The binder covers a surface of a bacterial glyoxalase where two short helical stretches meet several loops, mixing nonpolar side chains with glutamates and arginines. It is a 70-residue minibinder, and it faces this surface with its second and third helices. Nothing here has been assayed: the structures and every effect on binding are a model's predictions.

Target sequence: MTRWQLDHVQLAIPVGAEELCDGFYVGLLGFAVQTKPPVLELRGGRWYRRDDVQVHLGVEGDFRPARKAHPALAIDGYDDLLERLRAAEVEVLENDEIAGTRRCHVLDPVGNRIELIDVTTVR

Starting design: SFLDFLSDEELIEFMRKFLQGLADEYQPFFAAAKFFLRYLKAKGKGDLIPALKKIVNRVVRERRKREEAQ

This is the structural model for those sequences.
């Protein structure tokens, strides 16, 4: 039997946005910055990890955020995270279209959409 | 730099107007945001970083709304 695991999700950022993004991914979402292999450091960007979740930010010179494409993260401590996001004045767009499931969309500092799902309500 | 002579309120308003003037340009906008972030850290004005982030988040959100409405 062959098993697959998600290794990481890559999002694009504009040149020079790494420190701004650290405020969100490390400061609010609790990721840790990972050391990139030296051969890749010249490209800029960031690797973040929290638990089994890895988010990579890749630099694009003509960056624009995707209109619909986004990762979804199922998390514990959903209410505490939303409280922190709201206190930082990140707009939280909650959605109740899936009965019994709590989820929302937020934007990272460069406009990438991130979906957050309360893991305790996932069916 | 003339920024050093601004009150906190004047500095926030300057950053807001400057970044809003770049709202339709991705690369220059984030270059300016990076400059302001580093300026605030270098001048010991870390207490203003939340205001900078609020400005950035608002401009980015409004830009996305405009682009989705096309």
């Amino acid at each position: 039997m062959t098993r697959w695991q998600l290794d990481h999700v890559q999002l694009a950022i504009p040149v020079g946005a790494e420190e701004l993004c650290d405020g969100f991914y490390v400061g609010l979402l609790g990721f840790a910055v990972q050391t990139k292999p030296p051969v890749l450091e010249l490209r800029g960007g960031r690797w973040y990890r929290r638990d089994d979740v890895q988010v990579h930010l890749g630099v694009e010179g003509d960056f624009r955020p995707a209109r619909k494409a986004h990762p979804a993260l199922a998390i514990d401590g959903y209410d505490d995270l939303l409280e922190r996001l709201r206190a930082a004045e990140v707009e939280v767009l909650e959605n109740d279209e899936i009965a019994g499931t709590r989820r929302c969309h937020v934007l990272d500092p460069v406009g990438n959409r991130i979906e957050l799902i309360d893991v305790t309500t996932v069916r | 730099s003339f920024l050093d002579f601004l009150s906190d309120e004047e500095l926030i308003e300057f950053m807001r107007k400057f970044l809003q003037g770049l709202a339709d340009e991705y690369q220059p906008f984030f270059a300016a945001a990076k400059f302001f972030l580093r300026y605030l850290k270098a001048k010991g004005k870390g207490d203003l970083i939340p205001a900078l982030k609020k400005i950035v988040n608002r401009v980015v959100r409004e830009r996305r709304k405009r682009e989705e409405a096309q």

In each round, a script applies edits to the working design, the best so far, and the variant is compared with that design. Edits always refer to binder positions.

Round 1 makes V56L/E67T in helix 3. The binder's Val56 rests on target Leu20, while Glu67 forms a salt bridge with target Arg64 and a backbone hydrogen bond to target Arg67. The pair is predicted to destabilize the complex strongly and is dropped. Leu56 still meets target Leu20, and Thr67 keeps the hydrogen bond, but the salt bridge is gone. Lost charge pairing or extra bulk at 56 could be responsible.

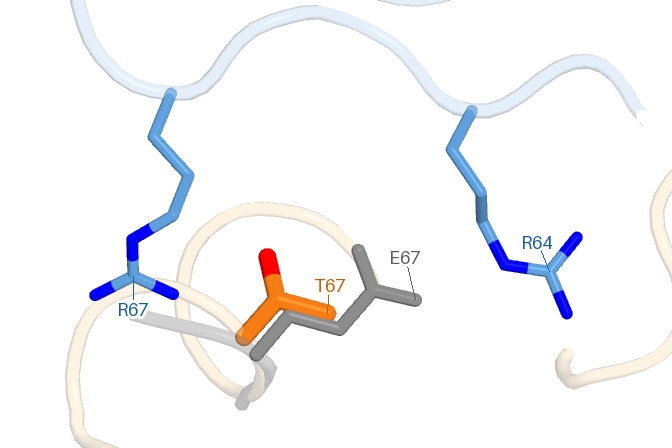
E67T beside target Arg64 and Arg67, with the old side chain in gray, the new one in orange and target residues in blue. Throughout, dashed lines are the polar contacts of just the one model drawn; the discussion ignores those that don't recur across predictions.

Round 2 tries N57Y/R64Q, also in helix 3. Asn57 only grazes the target, whereas the binder's Arg64 lies on target Leu107 and hydrogen-bonds to the backbone of target Ala66, Arg67 and Gly111, near the like charge of target Arg113. Predicted stability is about the same, so the starting design stays. Tyr57 settles against target Phe24, Val90 and Pro109; Gln64 keeps the Leu107 contact but loses the hydrogen bonds. Gains and losses may cancel.

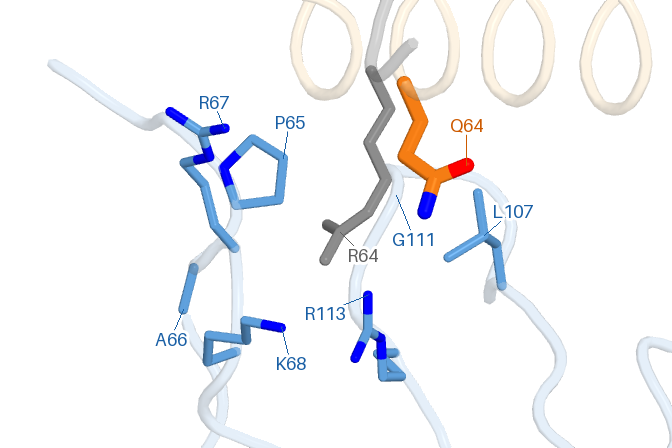
R64Q among target Ala66, Arg67, Leu107, Gly111 and Arg113.

Round 3 introduces Y26V/V60Y. Tyr26, in helix 2, lies across target Phe63, Arg64 and Pro65, and Val60, in helix 3, touches target Val110. The model predicts a large destabilization, and the edits are discarded. The variant cannot be placed reliably on the target, so its contacts are unknown. Valine may be too short at 26, or tyrosine too large at 60.

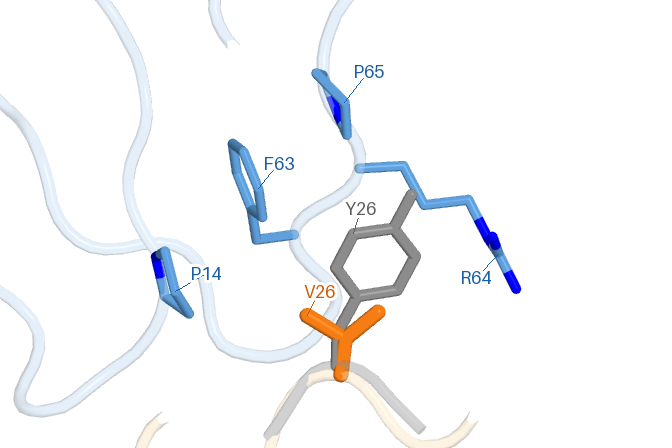
Y26V near target Pro14, Phe63, Arg64 and Pro65, with the variant laid onto the earlier design's pose.

Round 4 combines K53Y/R64Q. Lys53, in helix 3, just brushes target Gly23, and the binder's Arg64 holds the target loop backbone as before. This pair is predicted to stabilize the complex and enters the working design. Tyr53 lies against target Leu20 and Gly23 and hydrogen-bonds to the backbone of target Glu19 and Leu20. Gln64 retains contact with target Leu107 and the bond to Gly111, though the binder's Glu67 loses its salt bridge. A flat ring plausibly suits the space over a glycine, and glutamine removes a like charge near target Arg113, but neither edit is tested alone.

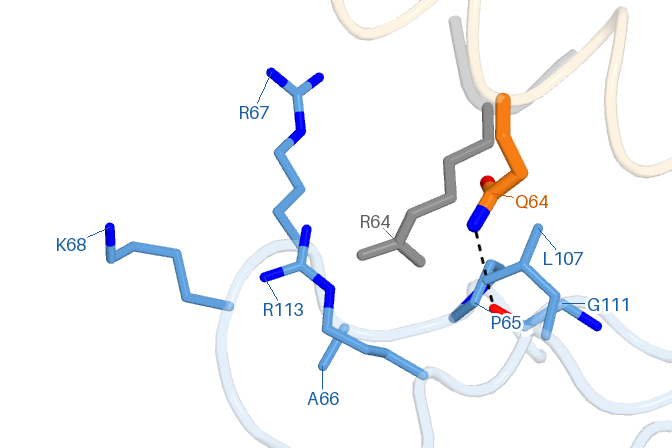
R64Q with the target's Pro65 to Lys68, Leu107, Gly111 and Arg113.

Round 5 reverses two helix 3 charges with K54D/E68R. Lys54 leans on target Glu89, and Glu68 pairs with target Arg113. The variant is predicted to destabilize the complex and is set aside. Asp54 and Arg68 now each face a like charge, and Tyr53 loses its bond to target Glu19. Repulsion at either site, or both, is the likely cost.

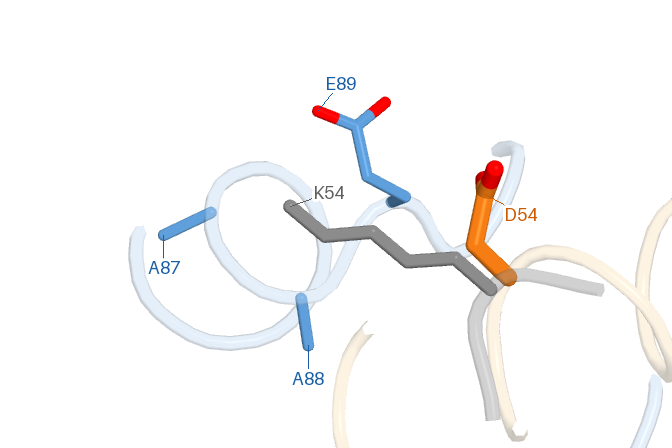
K54D next to target Ala87, Ala88 and Glu89.

In round 6, L37F/R38Y alters two helix 2 residues that meet target Glu19, Leu37 by packing and Arg38 through a salt bridge. Strong destabilization is predicted, and neither edit is kept. Both rings touch the glutamate and Tyr38 hydrogen-bonds to it, but the salt bridge disappears, as do bonds from Tyr53 and Gln64 to the target backbone. The added bulk may shift the binder.

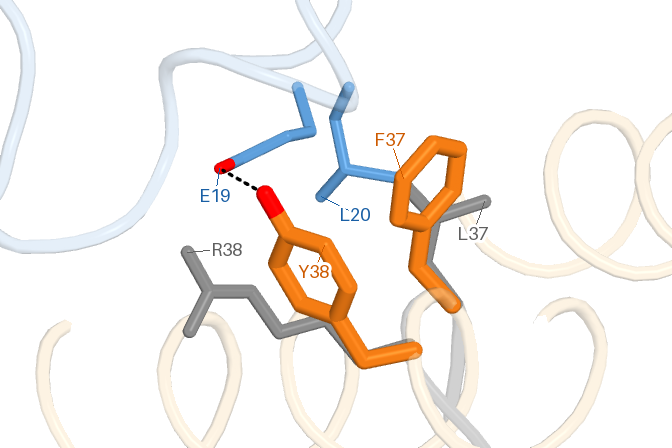
L37F/R38Y beside target Glu19 and Leu20.

Round 7 tests Y53L/V60F. Tyr53 packs and hydrogen-bonds along the target helix around Leu20, while Val60 now only skims target Pro109, Val110 and Gly111. The edits are predicted to destabilize the complex greatly and are dropped. No dependable placement emerges, so contacts cannot explain the result. Leucine lacks tyrosine's hydroxyl, and, as in round 3, a ring may not fit at 60.

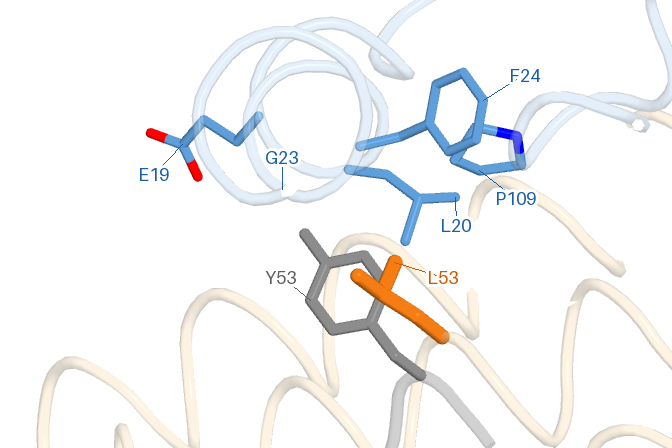
Y53L with target Glu19, Leu20, Gly23, Phe24 and Pro109.

Round 8 applies Q27K/L37Q to helix 2, where Gln27 touches target Val15 and Leu37 rests against target Glu19. The predicted complex is sharply destabilized, and the working design stands. The model again finds no trustworthy arrangement. Losing a nonpolar side chain at 37 is one possible cause, and the new charge at 27 is another.

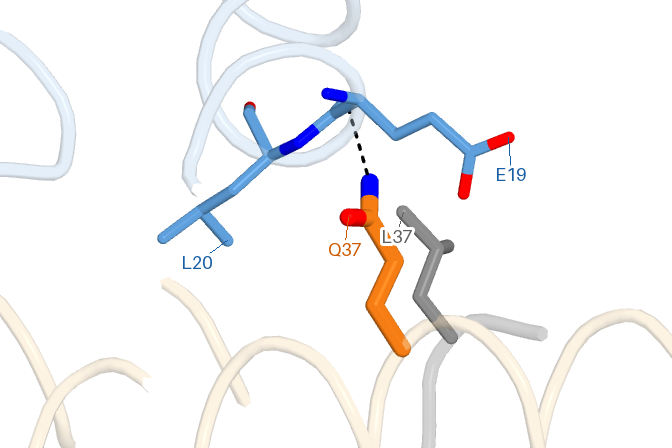
L37Q near target Glu19 and Leu20.

Round 9 makes Q27N/K34R, replacing the helix 2 residues that contact target Val15 and Gly16, respectively. Predicted stability hardly moves, and the edits are not adopted. Asn27 hydrogen-bonds to the backbone of target Gly61 and Arg34 stays on target Gly16, while Tyr53 loses its bond to target Glu19. Both edits conserve side-chain chemistry, which may be why they are tolerated.

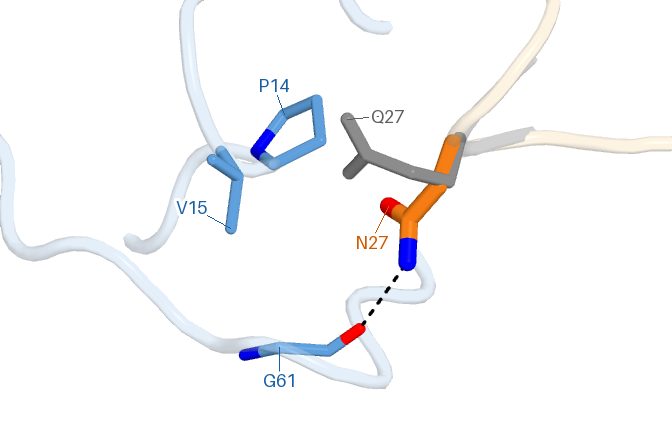
Q27N with target Pro14, Val15 and Gly61.

Round 10 brings K34N/Q64R. Lys34 sits on target Gly16, and Gln64 touches target Leu107 and bonds to the Gly111 backbone. The modelled complex is about as stable as before, so the working design is retained. Asn34 makes little contact, while the restored binder Arg64 regains its backbone bonds along with its proximity to target Arg113. This hints that Tyr53 matters more than Gln64 in round 4, although K34N clouds the comparison.

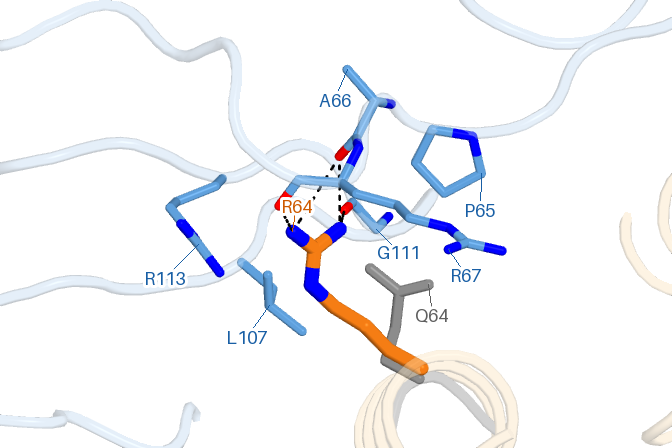
Q64R among target Ala66, Arg67, Leu107, Gly111 and Arg113.

Round 11 pairs N57D/K65Y in helix 3. Asn57 sits loosely by target Ala88, Glu89, Val90 and Pro109, and Lys65 forms a salt bridge with target Glu91. Together the edits are predicted to destabilize the complex, and both are discarded. Neither new residue makes firm contact, and Tyr53 again loses its bond to target Glu19. Removing a salt bridge while adding an acid near two target glutamates probably worsens the charge match.

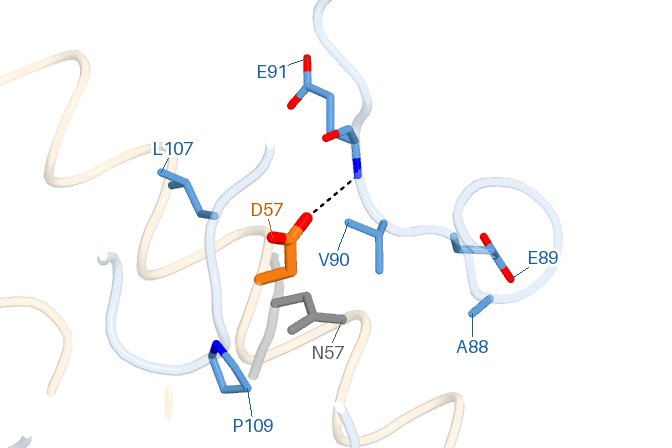
N57D near target Glu89, Val90, Glu91, Leu107 and Pro109.

Round 12 tries A51E/N57Y. Ala51, in helix 3, has no consistent target contact, and Asn57 has only glancing ones. The variant is predicted to stabilize the complex and becomes the working design. Glu51 stays uninvolved, while Tyr57 fits against target Phe24, Val90 and Pro109. The binder's Ala33 and Val56 gain contacts with target Leu20 and Pro109, respectively, and Arg58 pairs with target Glu89, though Gln64 loses its hydrogen bond. Covering the nonpolar patch is a plausible benefit, but the same tyrosine brings no net gain in round 2, so Tyr53 or Glu51 may also matter.

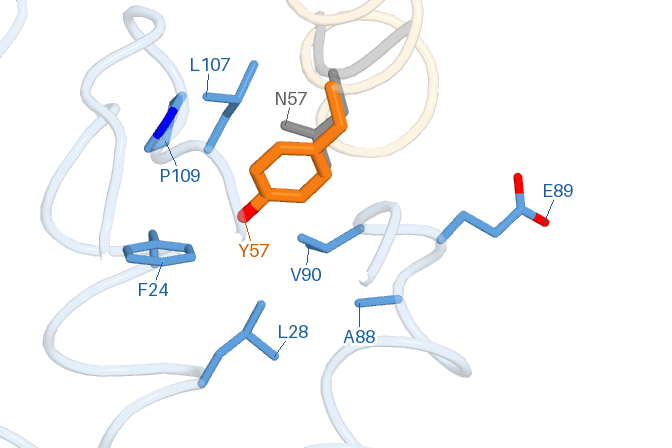
N57Y with target Phe24, Leu28, Val90, Leu107 and Pro109.

Round 13 introduces Y57W/R61N. Tyr57 occupies that nonpolar patch, and Arg61, a helical turn away, stretches over target Glu91, Leu93 and Leu107, forming a salt bridge with the glutamate. Destabilization is predicted, so the pair is dropped. Trp57 keeps the patch contacts and adds a bond to the backbone of target Leu107, but Asn61 scarcely reaches the target. The loss of arginine's length and charge seems the likelier cause.

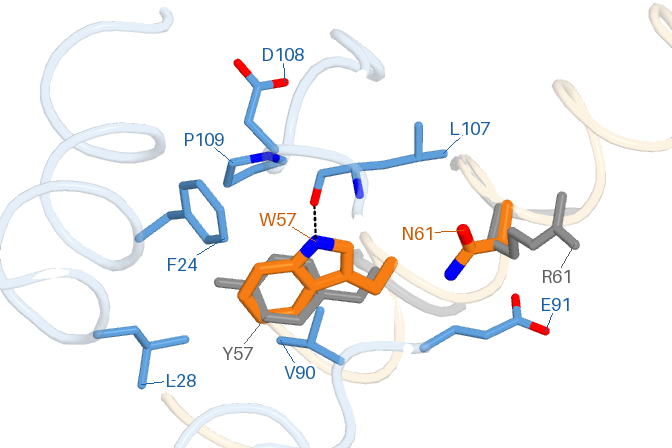
Y57W/R61N beside target Phe24, Val90, Glu91, Leu107 and Pro109.

In round 14, L37D/R61H replaces the leucine lying on target Glu19 and the arginine paired with target Glu91. The edits are predicted to destabilize the complex severely and are not kept. His61 hydrogen-bonds to target Glu91 but gives up the salt bridge and the Leu93 contact. Asp37 hardly meets target Glu19, and Tyr53 loses backbone bonds nearby. An acid facing an acid may compound the losses at 61.

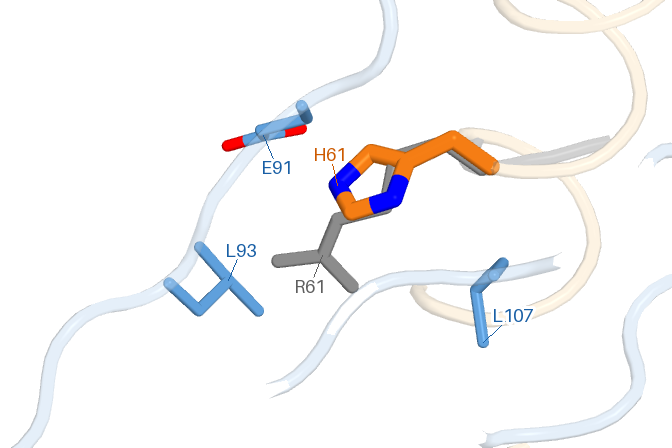
R61H with target Glu91, Leu93 and Leu107.

Round 15 tests Y26R/R38K. Tyr26 covers target Phe63, Arg64 and Pro65, and Arg38 pairs with target Glu19. The prediction is essentially neutral, leaving the working design in place. Arg26 covers the same loop despite the like charge of target Arg64, and Lys38 preserves the salt bridge. Reach may count for more than aromaticity at 26, and either positive residue seems to serve at 38.

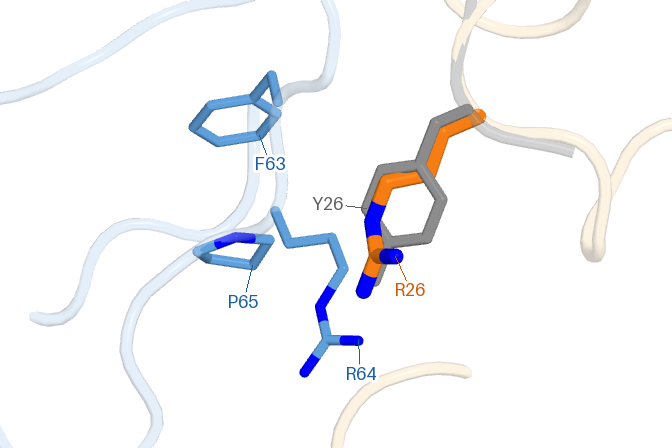
Y26R beside target Phe63, Arg64 and Pro65.

Round 16 makes Y57R/K65Y, replacing the ring on target Phe24, Val90 and Pro109 and the lysine paired with target Glu91. This variant is predicted to destabilize the complex and is set aside. Arg57 bonds to the backbone of target Ala88 but keeps only Val90 from the patch, and Tyr65 merely grazes target Glu91. The binder's Ala33 and Val56 also lose their packing. New contacts from Gln27 and Gln64 apparently do not compensate.

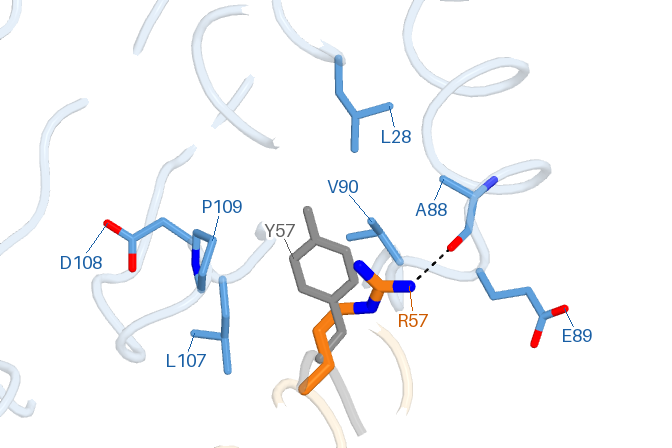
Y57R near target Ala88, Glu89, Val90 and Pro109.

Round 17 applies Y26V/Y57L to the tyrosines on the target's Phe63 loop and Phe24 patch. A large destabilization is predicted, and the edits are discarded. Val26 is almost out of contact, Leu57 holds only target Val90, and the binder's Ala33 and Val56 again lose their packing. The smaller side chains probably leave both surfaces poorly covered.

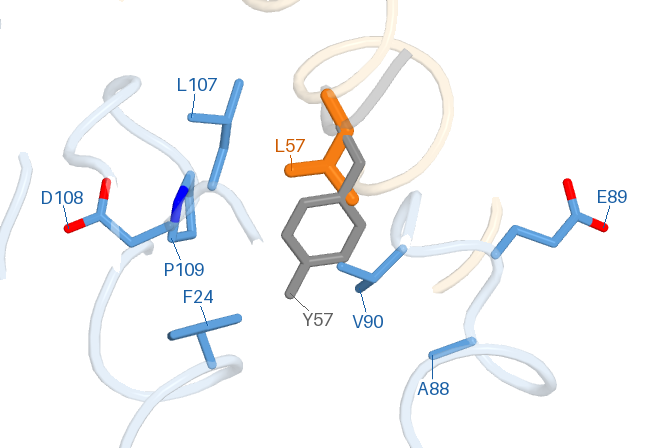
Y57L with target Phe24, Val90, Leu107 and Pro109.

The best design overall is the one from round 12, which carries A51E/K53Y/N57Y/R64Q. Relative to the start, these edits are predicted to stabilize the complex greatly, and the interface is modelled with confidence.

Final design: SFLDFLSDEELIEFMRKFLQGLADEYQPFFAAAKFFLRYLKAKGKGDLIPELYKIVYRVVRERQKREEAQ

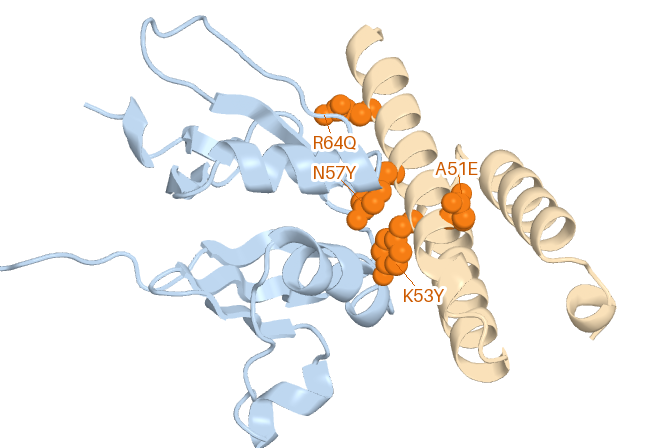
The whole final complex, with the target pale blue, the binder pale orange and the side chains that differ from the start as orange spheres.

The predictions favor a binder that covers this target's nonpolar surfaces with large side chains. That means tyrosine at 53, lying over target Leu20 and Gly23 and bonding to the backbone, an aromatic ring at 57 against target Phe24, Val90 and Pro109, and a long residue at 26, tyrosine or arginine, across target Phe63 to Pro65. The binder's Phe30, never edited, joins Ala33 and Val56 around target Leu20.

Around this packing, the predictions favor complementary charges: a positive residue at 38 for target Glu19, Lys54 and Arg58 for target Glu89, Arg61 and Lys65 for target Glu91, and Glu68 for target Arg113. Binder positions 27, 34 and 64 accept some polar alternatives. Because all edits come in pairs, individual liabilities remain inferences, but the predictions argue against rings at 60, valine at 26, replacing Leu37 or shortening Arg61, and placing like charges opposite the target's glutamates.